# Shaping a minibinder against a DUF3168 protein

The starting design was a helical minibinder of 66 residues that rested its second and fourth helices against the strands and loops of a DUF3168 domain-containing protein from Coriobacteriia. All structures and binding effects described here were computed, not measured.

Target sequence: MPRAVQRLSLAVFLGCLIDAIEQGTGTKCYDSPENRASPLYSVELQNTQPENTKTMYIDAISVWVHCISEPVRPYSNAKVLGMIQRLEQALADGFELPEPFSLYRTTFDGVQTLKKDETDEGHAIVGVTFRVCYGLRVK

Starting design: SRAERLYAALLPRHQRQARPLARIVRYNFGDDGAAEYLELFAEEVAANPDRPDADERALERFLDRQ

Predicted complex (target, then binder):
């Protein structure tokens, strides 16, 4: 009879996510945008929620990914829209988590905001929900 | 191994769909378990190639047989 199943550390999850974004986009990704040069991605945890199925223990981890594009003149959304597309491509096939955890589902919740900052940098926020399996439900 | 052969026979999109739960089943039930899960998954996608929950259905059937 298995013992209580351990949940995935959020610190470990964020590290894996940051690495996946950097590897897939070629752009630096941080857990905070402070004093960072654009272009950059920054991840912001929103919440976690249990979403168990009949067969699995699932944590749903909702994240905002900030996409901050380099300044351009005259301004255009093209740079930040390109960053959104590359982010979606980088995360489409999932990424590895340490055993016994597995990234079961990735859902793109969509662009939450998109605006130009005072420095002529584009700033978009993309919502993504990661469903992580941390164990099987045995009856 | 049989699990590797069954996995390799899937279309790339179905490999991606099956992979997370195949890894979990292999961890908990070994390669023979992973092969059994993949047989059930292959049945699910053969019947309904675009079904988004084929892996969940295969896992439920696999666990019911254990």
């Amino acid at each position: 009879m298995p013992r209580a199943v351990q949940r995935l550390s959020l610190a470990v999850f964020l590290g894996c996510l940051i690495d996946a974004i950097e590897q897939g986009t070629g752009t630096k990704c941080y857990d905070s945008p402070e004093n960072r040069a654009s272009p950059l991605y920054s991840v912001e945890l929103q919440n976690t929620q249990p979403e168990n199925t009949k067969t699995m223990y699932i944590d749903a981890i909702s994240v905002w990914v900030h996409c901050i594009s380099e300044p351009v003149r005259p301004y255009s959304n093209a740079k930040v829209l390109g960053m959104i597309q590359r982010l979606e491509q980088a995360l489409a096939d999932g990424f590895e988590l340490p055993e016994p955890f597995s990234l079961y589902r990735t859902t793109f919740d969509g662009v939450q905001t998109l605006k130009k900052d005072e420095t002529d940098e584009g700033h978009a926020i993309v919502g993504v929900t990661f469903r992580v399996c941390y164990g099987l439900r045995v009856k | 191994s049989r699990a590797e052969r069954l996995y390799a026979a899937l279309l790339p999109r179905h490999q991606r769909q099956a992979r997370p739960l195949a890894r979990i089943v292999r961890y908990n039930f070994g390669d023979d378990g992973a092969a059994e899960y993949l047989e059930l998954f292959a049945e699910e996608v053969a019947a309904n190639p675009d079904r988004p929950d084929a892996d969940e259905r295969a896992l439920e059937r696999f666990l019911d047989r254990q």

Along binder helix 2, Pro20 and Leu21 lay against target Tyr104, with Leu21 also reaching Met56. Binder Ile24 met target Ser102, Cys133 and Leu136, Tyr27 covered Glu99 and Pro100, and Asn28 touched Leu136. On helix 4, binder Asp55 and Glu60 formed salt bridges with target Arg105 and Lys54, and Glu56 hydrogen-bonded to Tyr104. Binder Leu59 and Leu63 rested on target Thr55.

Each new design was made from, and compared with, the best one so far, called the template.

## Helix 4 charges and the binder's N-terminal region

Design 1 carried Glu60→Gln. The glutamate had lain against target Lys54 and Thr55 and paired with the lysine's charge. With this replacement, binding was predicted to stay about the same, and the template was retained. Gln60 only grazed those residues, while binder Arg19 gained a hydrogen bond to the backbone of target Asp93. The salt bridge may have contributed little, as is common for exposed ion pairs, or the new bond may have offset its loss.

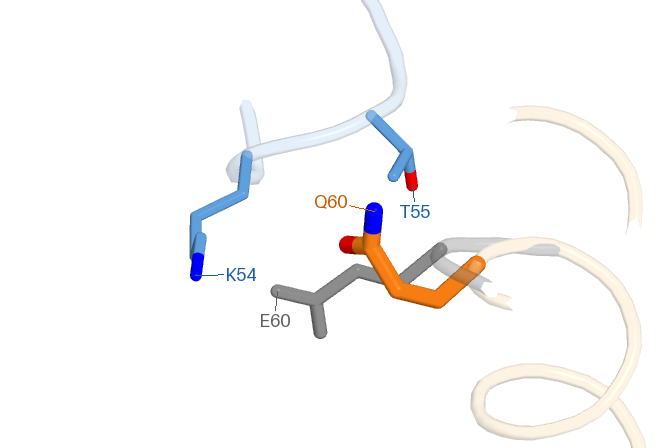
Glu60→Gln beside target Lys54 and Thr55, with the old side chain gray, the new one orange and target residues blue. Dashes in these pictures mark polar contacts in a single prediction; only those that persist from model to model count as bonds in the text.

Design 2 combined Leu11→Ser + Gln17→Arg, in a loop and in helix 2 respectively. Neither original residue had a lasting contact with the target. As far as predicted binding went, the pair was beneficial, and it became the template. The new residues made no consistent contact either, so the interface offered no explanation, and this comparison could not apportion the gain.

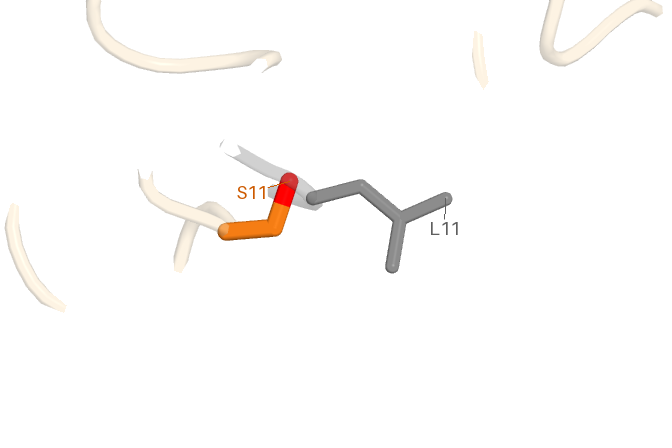
Leu11→Ser, with no target residue near enough to be drawn.

Design 3 introduced Tyr7→Phe + Arg17→Gln, removing a hydroxyl from helix 1 and restoring the original glutamine. Neither position had been engaging the target. Our model estimated that the pair diminished binding, and it was dropped. Both positions remained out of contact, but binder Leu59 lost its packing against target Leu136. A subtle change in how the helices sat may have been responsible.

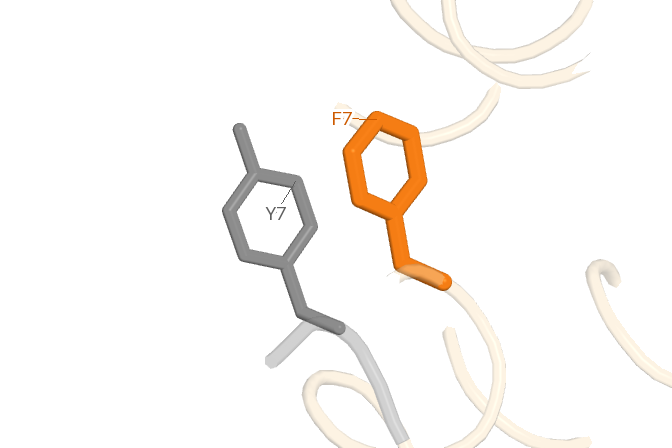
Tyr7→Phe, with no target residue within drawing range.

Design 4 made the replacement Asp55→Asn in helix 4, where the aspartate had formed a salt bridge with target Arg105. When it was introduced, predicted binding weakened, so the aspartate stayed. The model could no longer place the binder with confidence. Asparagine is nearly the same size as aspartate but neutral, which suggested that the negative charge mattered.

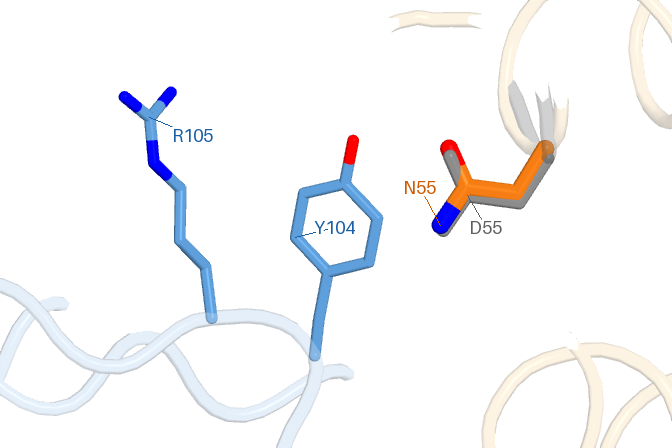
Asp55→Asn near target Tyr104 and Arg105.

Design 5 carried Asp55→Lys + Glu60→Asn, altering the partners of target Arg105 and Lys54 together. For predicted binding, the combination was detrimental and was not kept. Binder Lys55 leaned on target Tyr104 and brought a positive charge close to Arg105, which now paired with binder Glu56. Asn60 only brushed target Thr55. Since neutralizing position 60 had been tolerated in design 1, charge reversal at position 55 was the likelier cause, although it was not tested alone.

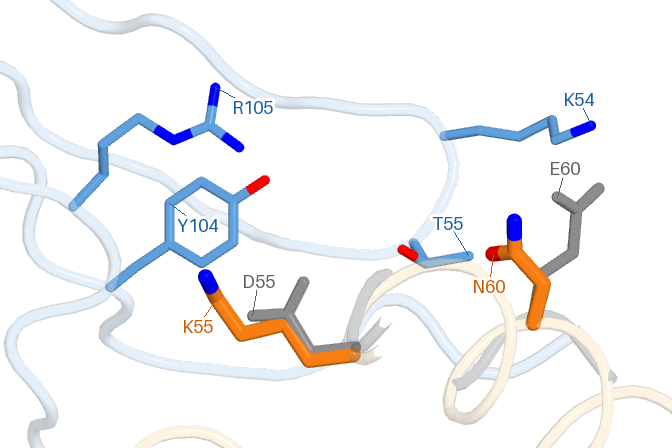
Asp55→Lys + Glu60→Asn with target Lys54, Thr55, Tyr104 and Arg105.

## The loop before helix 4 and the face of helix 2

Design 6 introduced Pro52→Met in the loop before helix 4. The proline's backbone had hydrogen-bonded to target Arg105. Our model estimated that this replacement boosted binding, and it was carried forward. Met52 kept the backbone bond, and binder Arg17 now lay against target Arg105 despite their like charges. Removing the rigid proline ring may have let this region settle differently, as the methionine side chain gained no contact of its own.

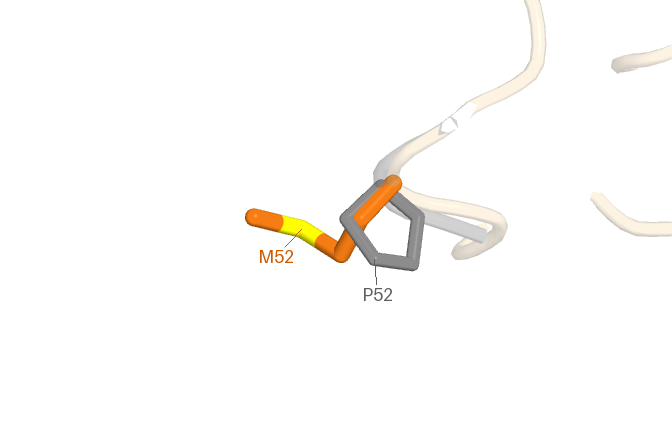
Pro52→Met, with no target residue close enough to appear.

Design 7 carried Arg26→Tyr, at a helix 2 position with no persistent target contact. With tyrosine there, binding was predicted to weaken, and the template stood. Tyr26 did not engage the target either, and binder Arg17 lost its packing against target Arg105. The effect was probably indirect, and the contacts did not reveal its cause.

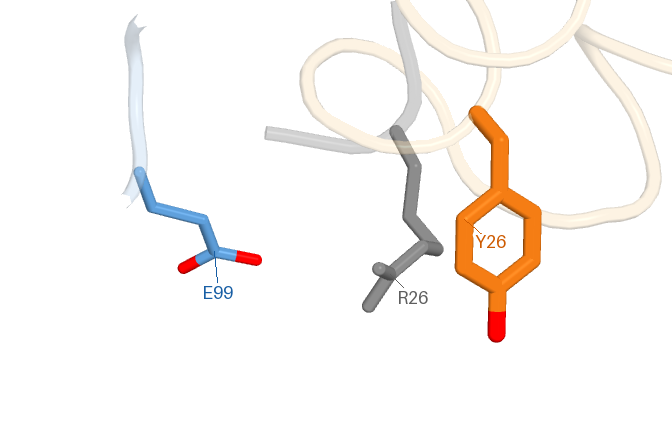
Arg26→Tyr near target Glu99.

Design 8 combined Tyr27→Glu + Leu59→Phe. The tyrosine had covered target Glu99 and Pro100, and the leucine had fitted against target Thr55, Met56 and Leu136. As far as predicted binding went, the pair was strongly detrimental and was discarded. The binder shifted on the target. Its Glu27 hydrogen-bonded to target Ser102, while Phe59 kept Thr55 and Met56 but lost Leu136, which binder Phe29 now touched. Binder Arg16, Arg17 and Pro20 lost interactions with target Asp93, Arg105 and Ser102, respectively. Either exchanging a ring for an acid near Glu99 or crowding the leucine's site could have displaced the helices.

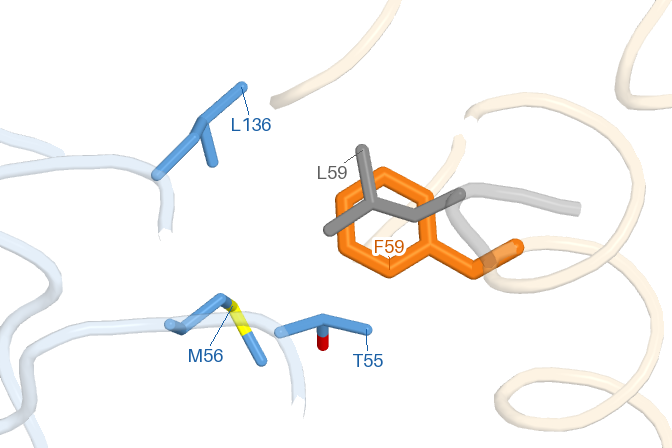
Leu59→Phe with target Thr55, Met56 and Leu136.

Design 9 introduced Leu21→Tyr + Leu63→Phe. These leucines, on helices 2 and 4, had rested on target Met56 and Thr55, respectively. Our model estimated that the pair greatly diminished binding, and both leucines were retained. No reliable binding orientation emerged. Rigid aromatic rings may have been too bulky for these sites, though either one could have caused the loss.

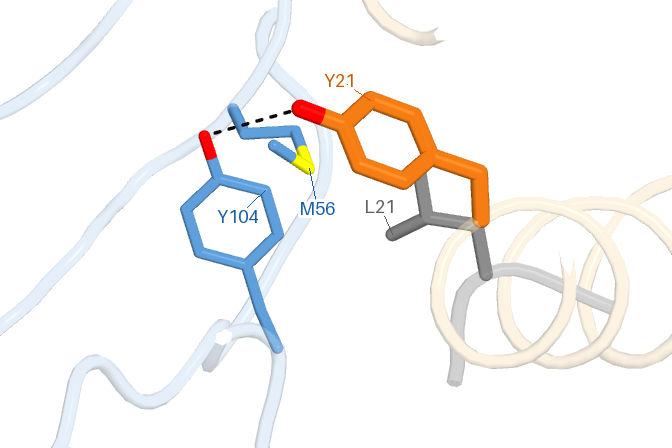
Leu21→Tyr with target Met56 and Tyr104.

Design 10 carried Ile24→Leu, where the isoleucine had touched target Ser102, Cys133 and Leu136. With this isomer in place, binding was expected to stay about the same, and the template was unchanged. Leu24 kept Ser102 and Cys133 but lost Leu136. The site apparently tolerated a different branching pattern in a hydrophobic side chain of the same size.

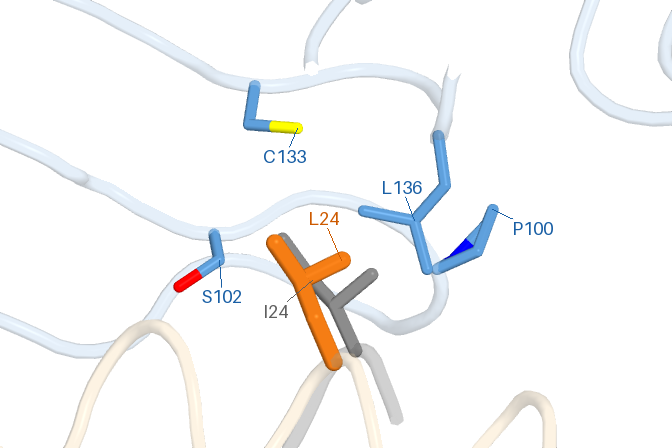
Ile24→Leu among target Pro100, Ser102, Cys133 and Leu136.

Design 11 combined Tyr27→Arg + Phe29→Tyr. The tyrosine had lain over target Glu99 and Pro100, while the phenylalanine had only skimmed target Leu136. For predicted binding, this pair was strongly detrimental and was set aside. The binder's placement became uncertain, even though arginine might in principle have paired with Glu99. Together with design 8, this suggested that an aromatic ring suited the proline's surface better than a charge of either sign, but both designs included a second replacement.

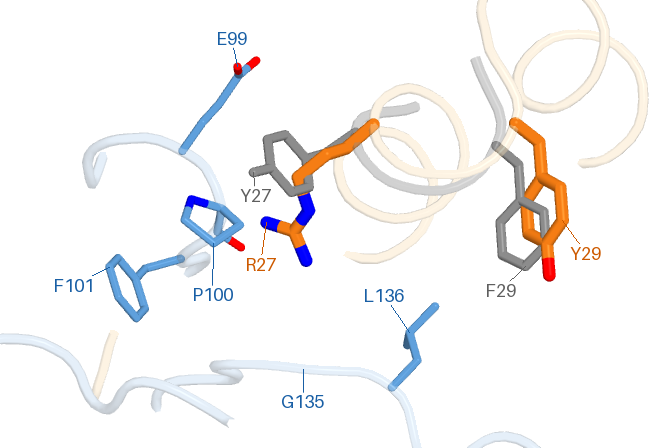
Tyr27→Arg + Phe29→Tyr laid onto the template's pose, with target Glu99, Pro100, Phe101, Gly135 and Leu136.

## Helix 2 from target Arg105 to Leu136

Design 12 made Arg17→Gln on its own. The arginine had been lying against target Arg105, close to its positive charge. Our model estimated that the replacement diminished binding, so arginine was kept. Gln17 made no lasting contact. Arginines can stack their flat guanidinium groups despite repulsion, which may have helped here. The result implicated position 17 in designs 2 and 3, although no such contact had been present then, so arginine may also have acted within the binder.

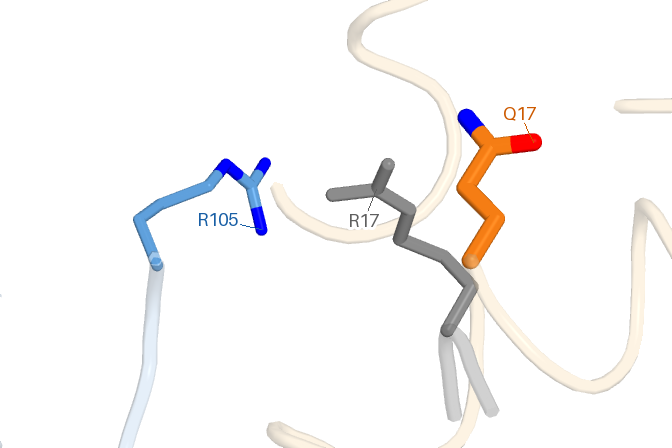
Arg17→Gln beside target Arg105.

Design 13 introduced Asn28→Met near the end of helix 2, where the asparagine had touched target Leu136. With methionine there, predicted binding improved, and this design became the template. Met28 met the same leucine. A flexible, nonpolar side chain probably suited that hydrophobic surface better than a polar amide, and methionine also favors helices more than asparagine does.

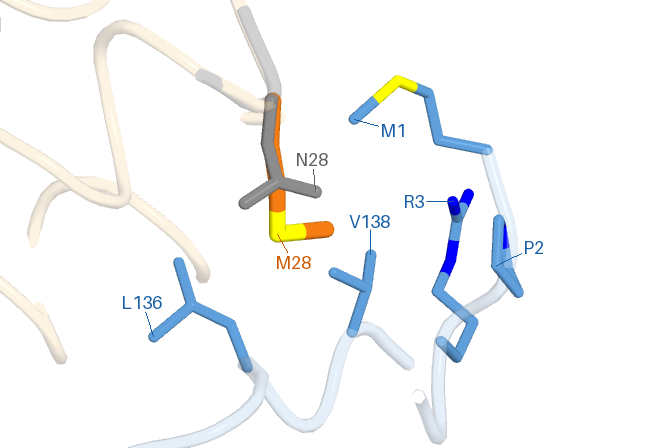
Asn28→Met with target Met1, Pro2, Arg3, Leu136 and Val138.

Design 14 carried Arg23→Ile. The arginine had hydrogen-bonded to the backbone of target Leu97 and Phe101. As far as predicted binding went, the replacement was detrimental and was not adopted. Ile23 made only glancing contact with target Pro100, Phe101 and Ser102. Its short hydrocarbon side chain could not donate hydrogen bonds, which likely explained the loss.

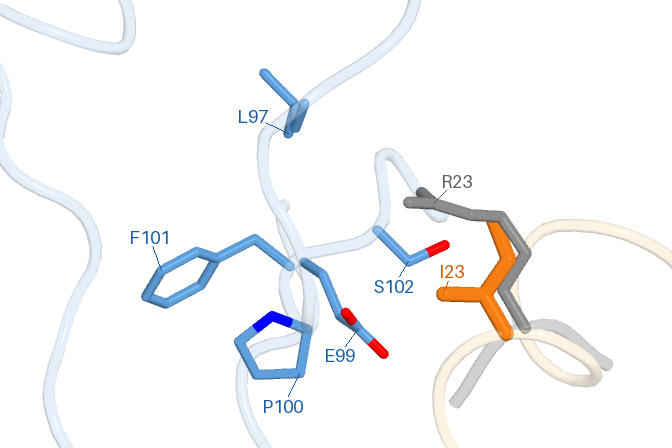
Arg23→Ile with target Leu97, Glu99, Pro100, Phe101 and Ser102.

Design 15 introduced Pro20→His. The proline had nestled against target Leu103 and Tyr104, with a backbone hydrogen bond to Ser102. Our model estimated that histidine diminished binding, and proline remained. His20 kept the Ser102 bond and the Leu103 contact and added a hydrogen bond to the Leu103 backbone, but it lost Tyr104. Binder Glu56 also gained a salt bridge with target Arg105. The new polar interactions apparently did not make up for the compact ring's fit against the tyrosine.

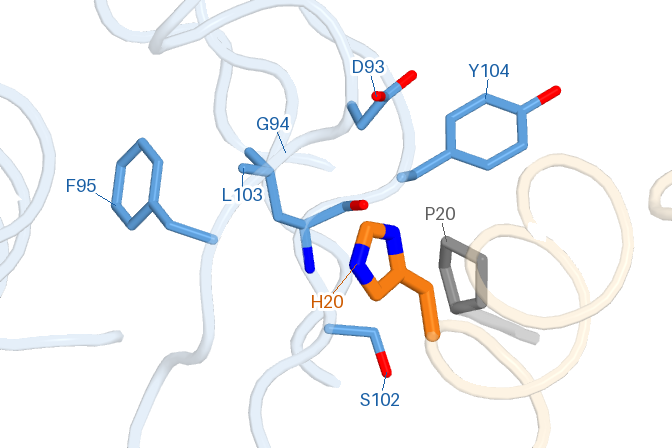
Pro20→His with target Asp93, Ser102, Leu103 and Tyr104.

Design 16 combined Ile24→Met + Ala54→Leu. In the template, the isoleucine touched target Cys133 and Leu136, while the alanine, in helix 4, made no regular contact. When both were introduced, predicted binding improved, and the pair was kept. Met24 extended along target Cys133, Tyr134, Gly135 and Leu136, whereas binder Leu54 stayed clear of the target. Methionine's longer reach was a plausible reason, but the leucine could have helped by stabilizing the binder.

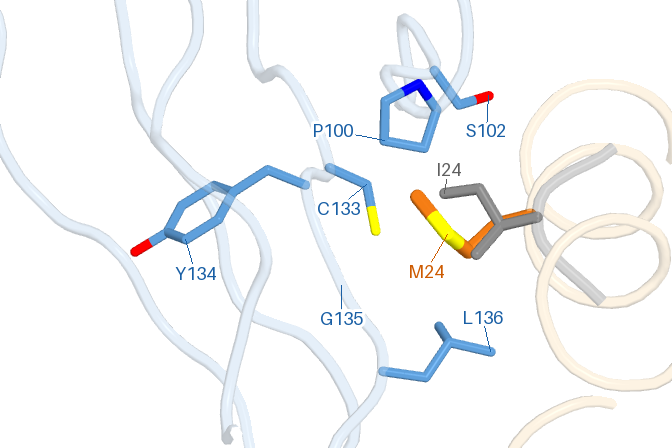
Ile24→Met with target Ser102, Cys133, Tyr134, Gly135 and Leu136.

## The assembled interface

Design 16 was the best overall, with a confidently modelled interface and far better predicted binding than the starting design. It carried Leu11→Ser + Gln17→Arg + Ile24→Met + Asn28→Met + Pro52→Met + Ala54→Leu.

Final design: SRAERLYAALSPRHQRRARPLARMVRYMFGDDGAAEYLELFAEEVAANPDRMDLDERALERFLDRQ

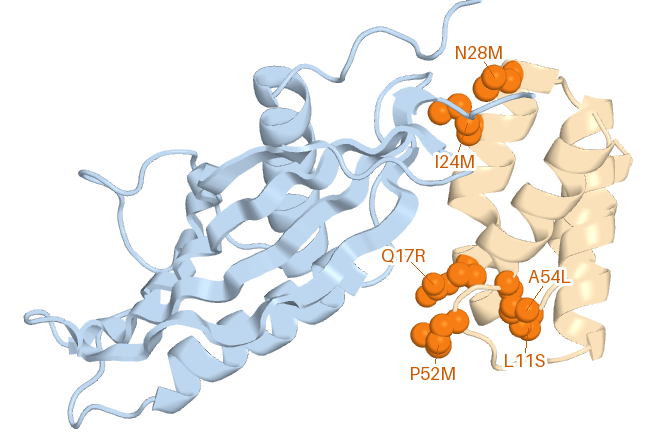
The final complex, with the target pale blue, the binder pale orange and side chains that differ from the start shown as orange spheres.

The predictions favored a binder whose helix 2 offered flexible, nonpolar side chains to the target surface from Cys133 to Leu136. Methionine suited position 28, and probably position 24, where it was tested only alongside Ala54→Leu. On the same helix, the model preferred compact Pro20 against target Tyr104, Arg23 donating hydrogen bonds to the backbone of target Leu97 and Phe101, and Arg17 beside target Arg105. Around helix 4, it favored a negative charge at position 55 facing target Arg105 and methionine over proline at loop position 52. The charge at position 60 was dispensable.

The predictions argued against neutralizing or reversing binder Asp55 and against replacing Arg26 with tyrosine, despite that arginine's lack of contact. On the evidence of paired replacements only, they also favored keeping the binder's Tyr27 over target Pro100 and its Leu21, Leu59 and Leu63 around target Thr55 and Met56, avoiding charged residues at the tyrosine's position and bulky aromatic rings in place of the leucines.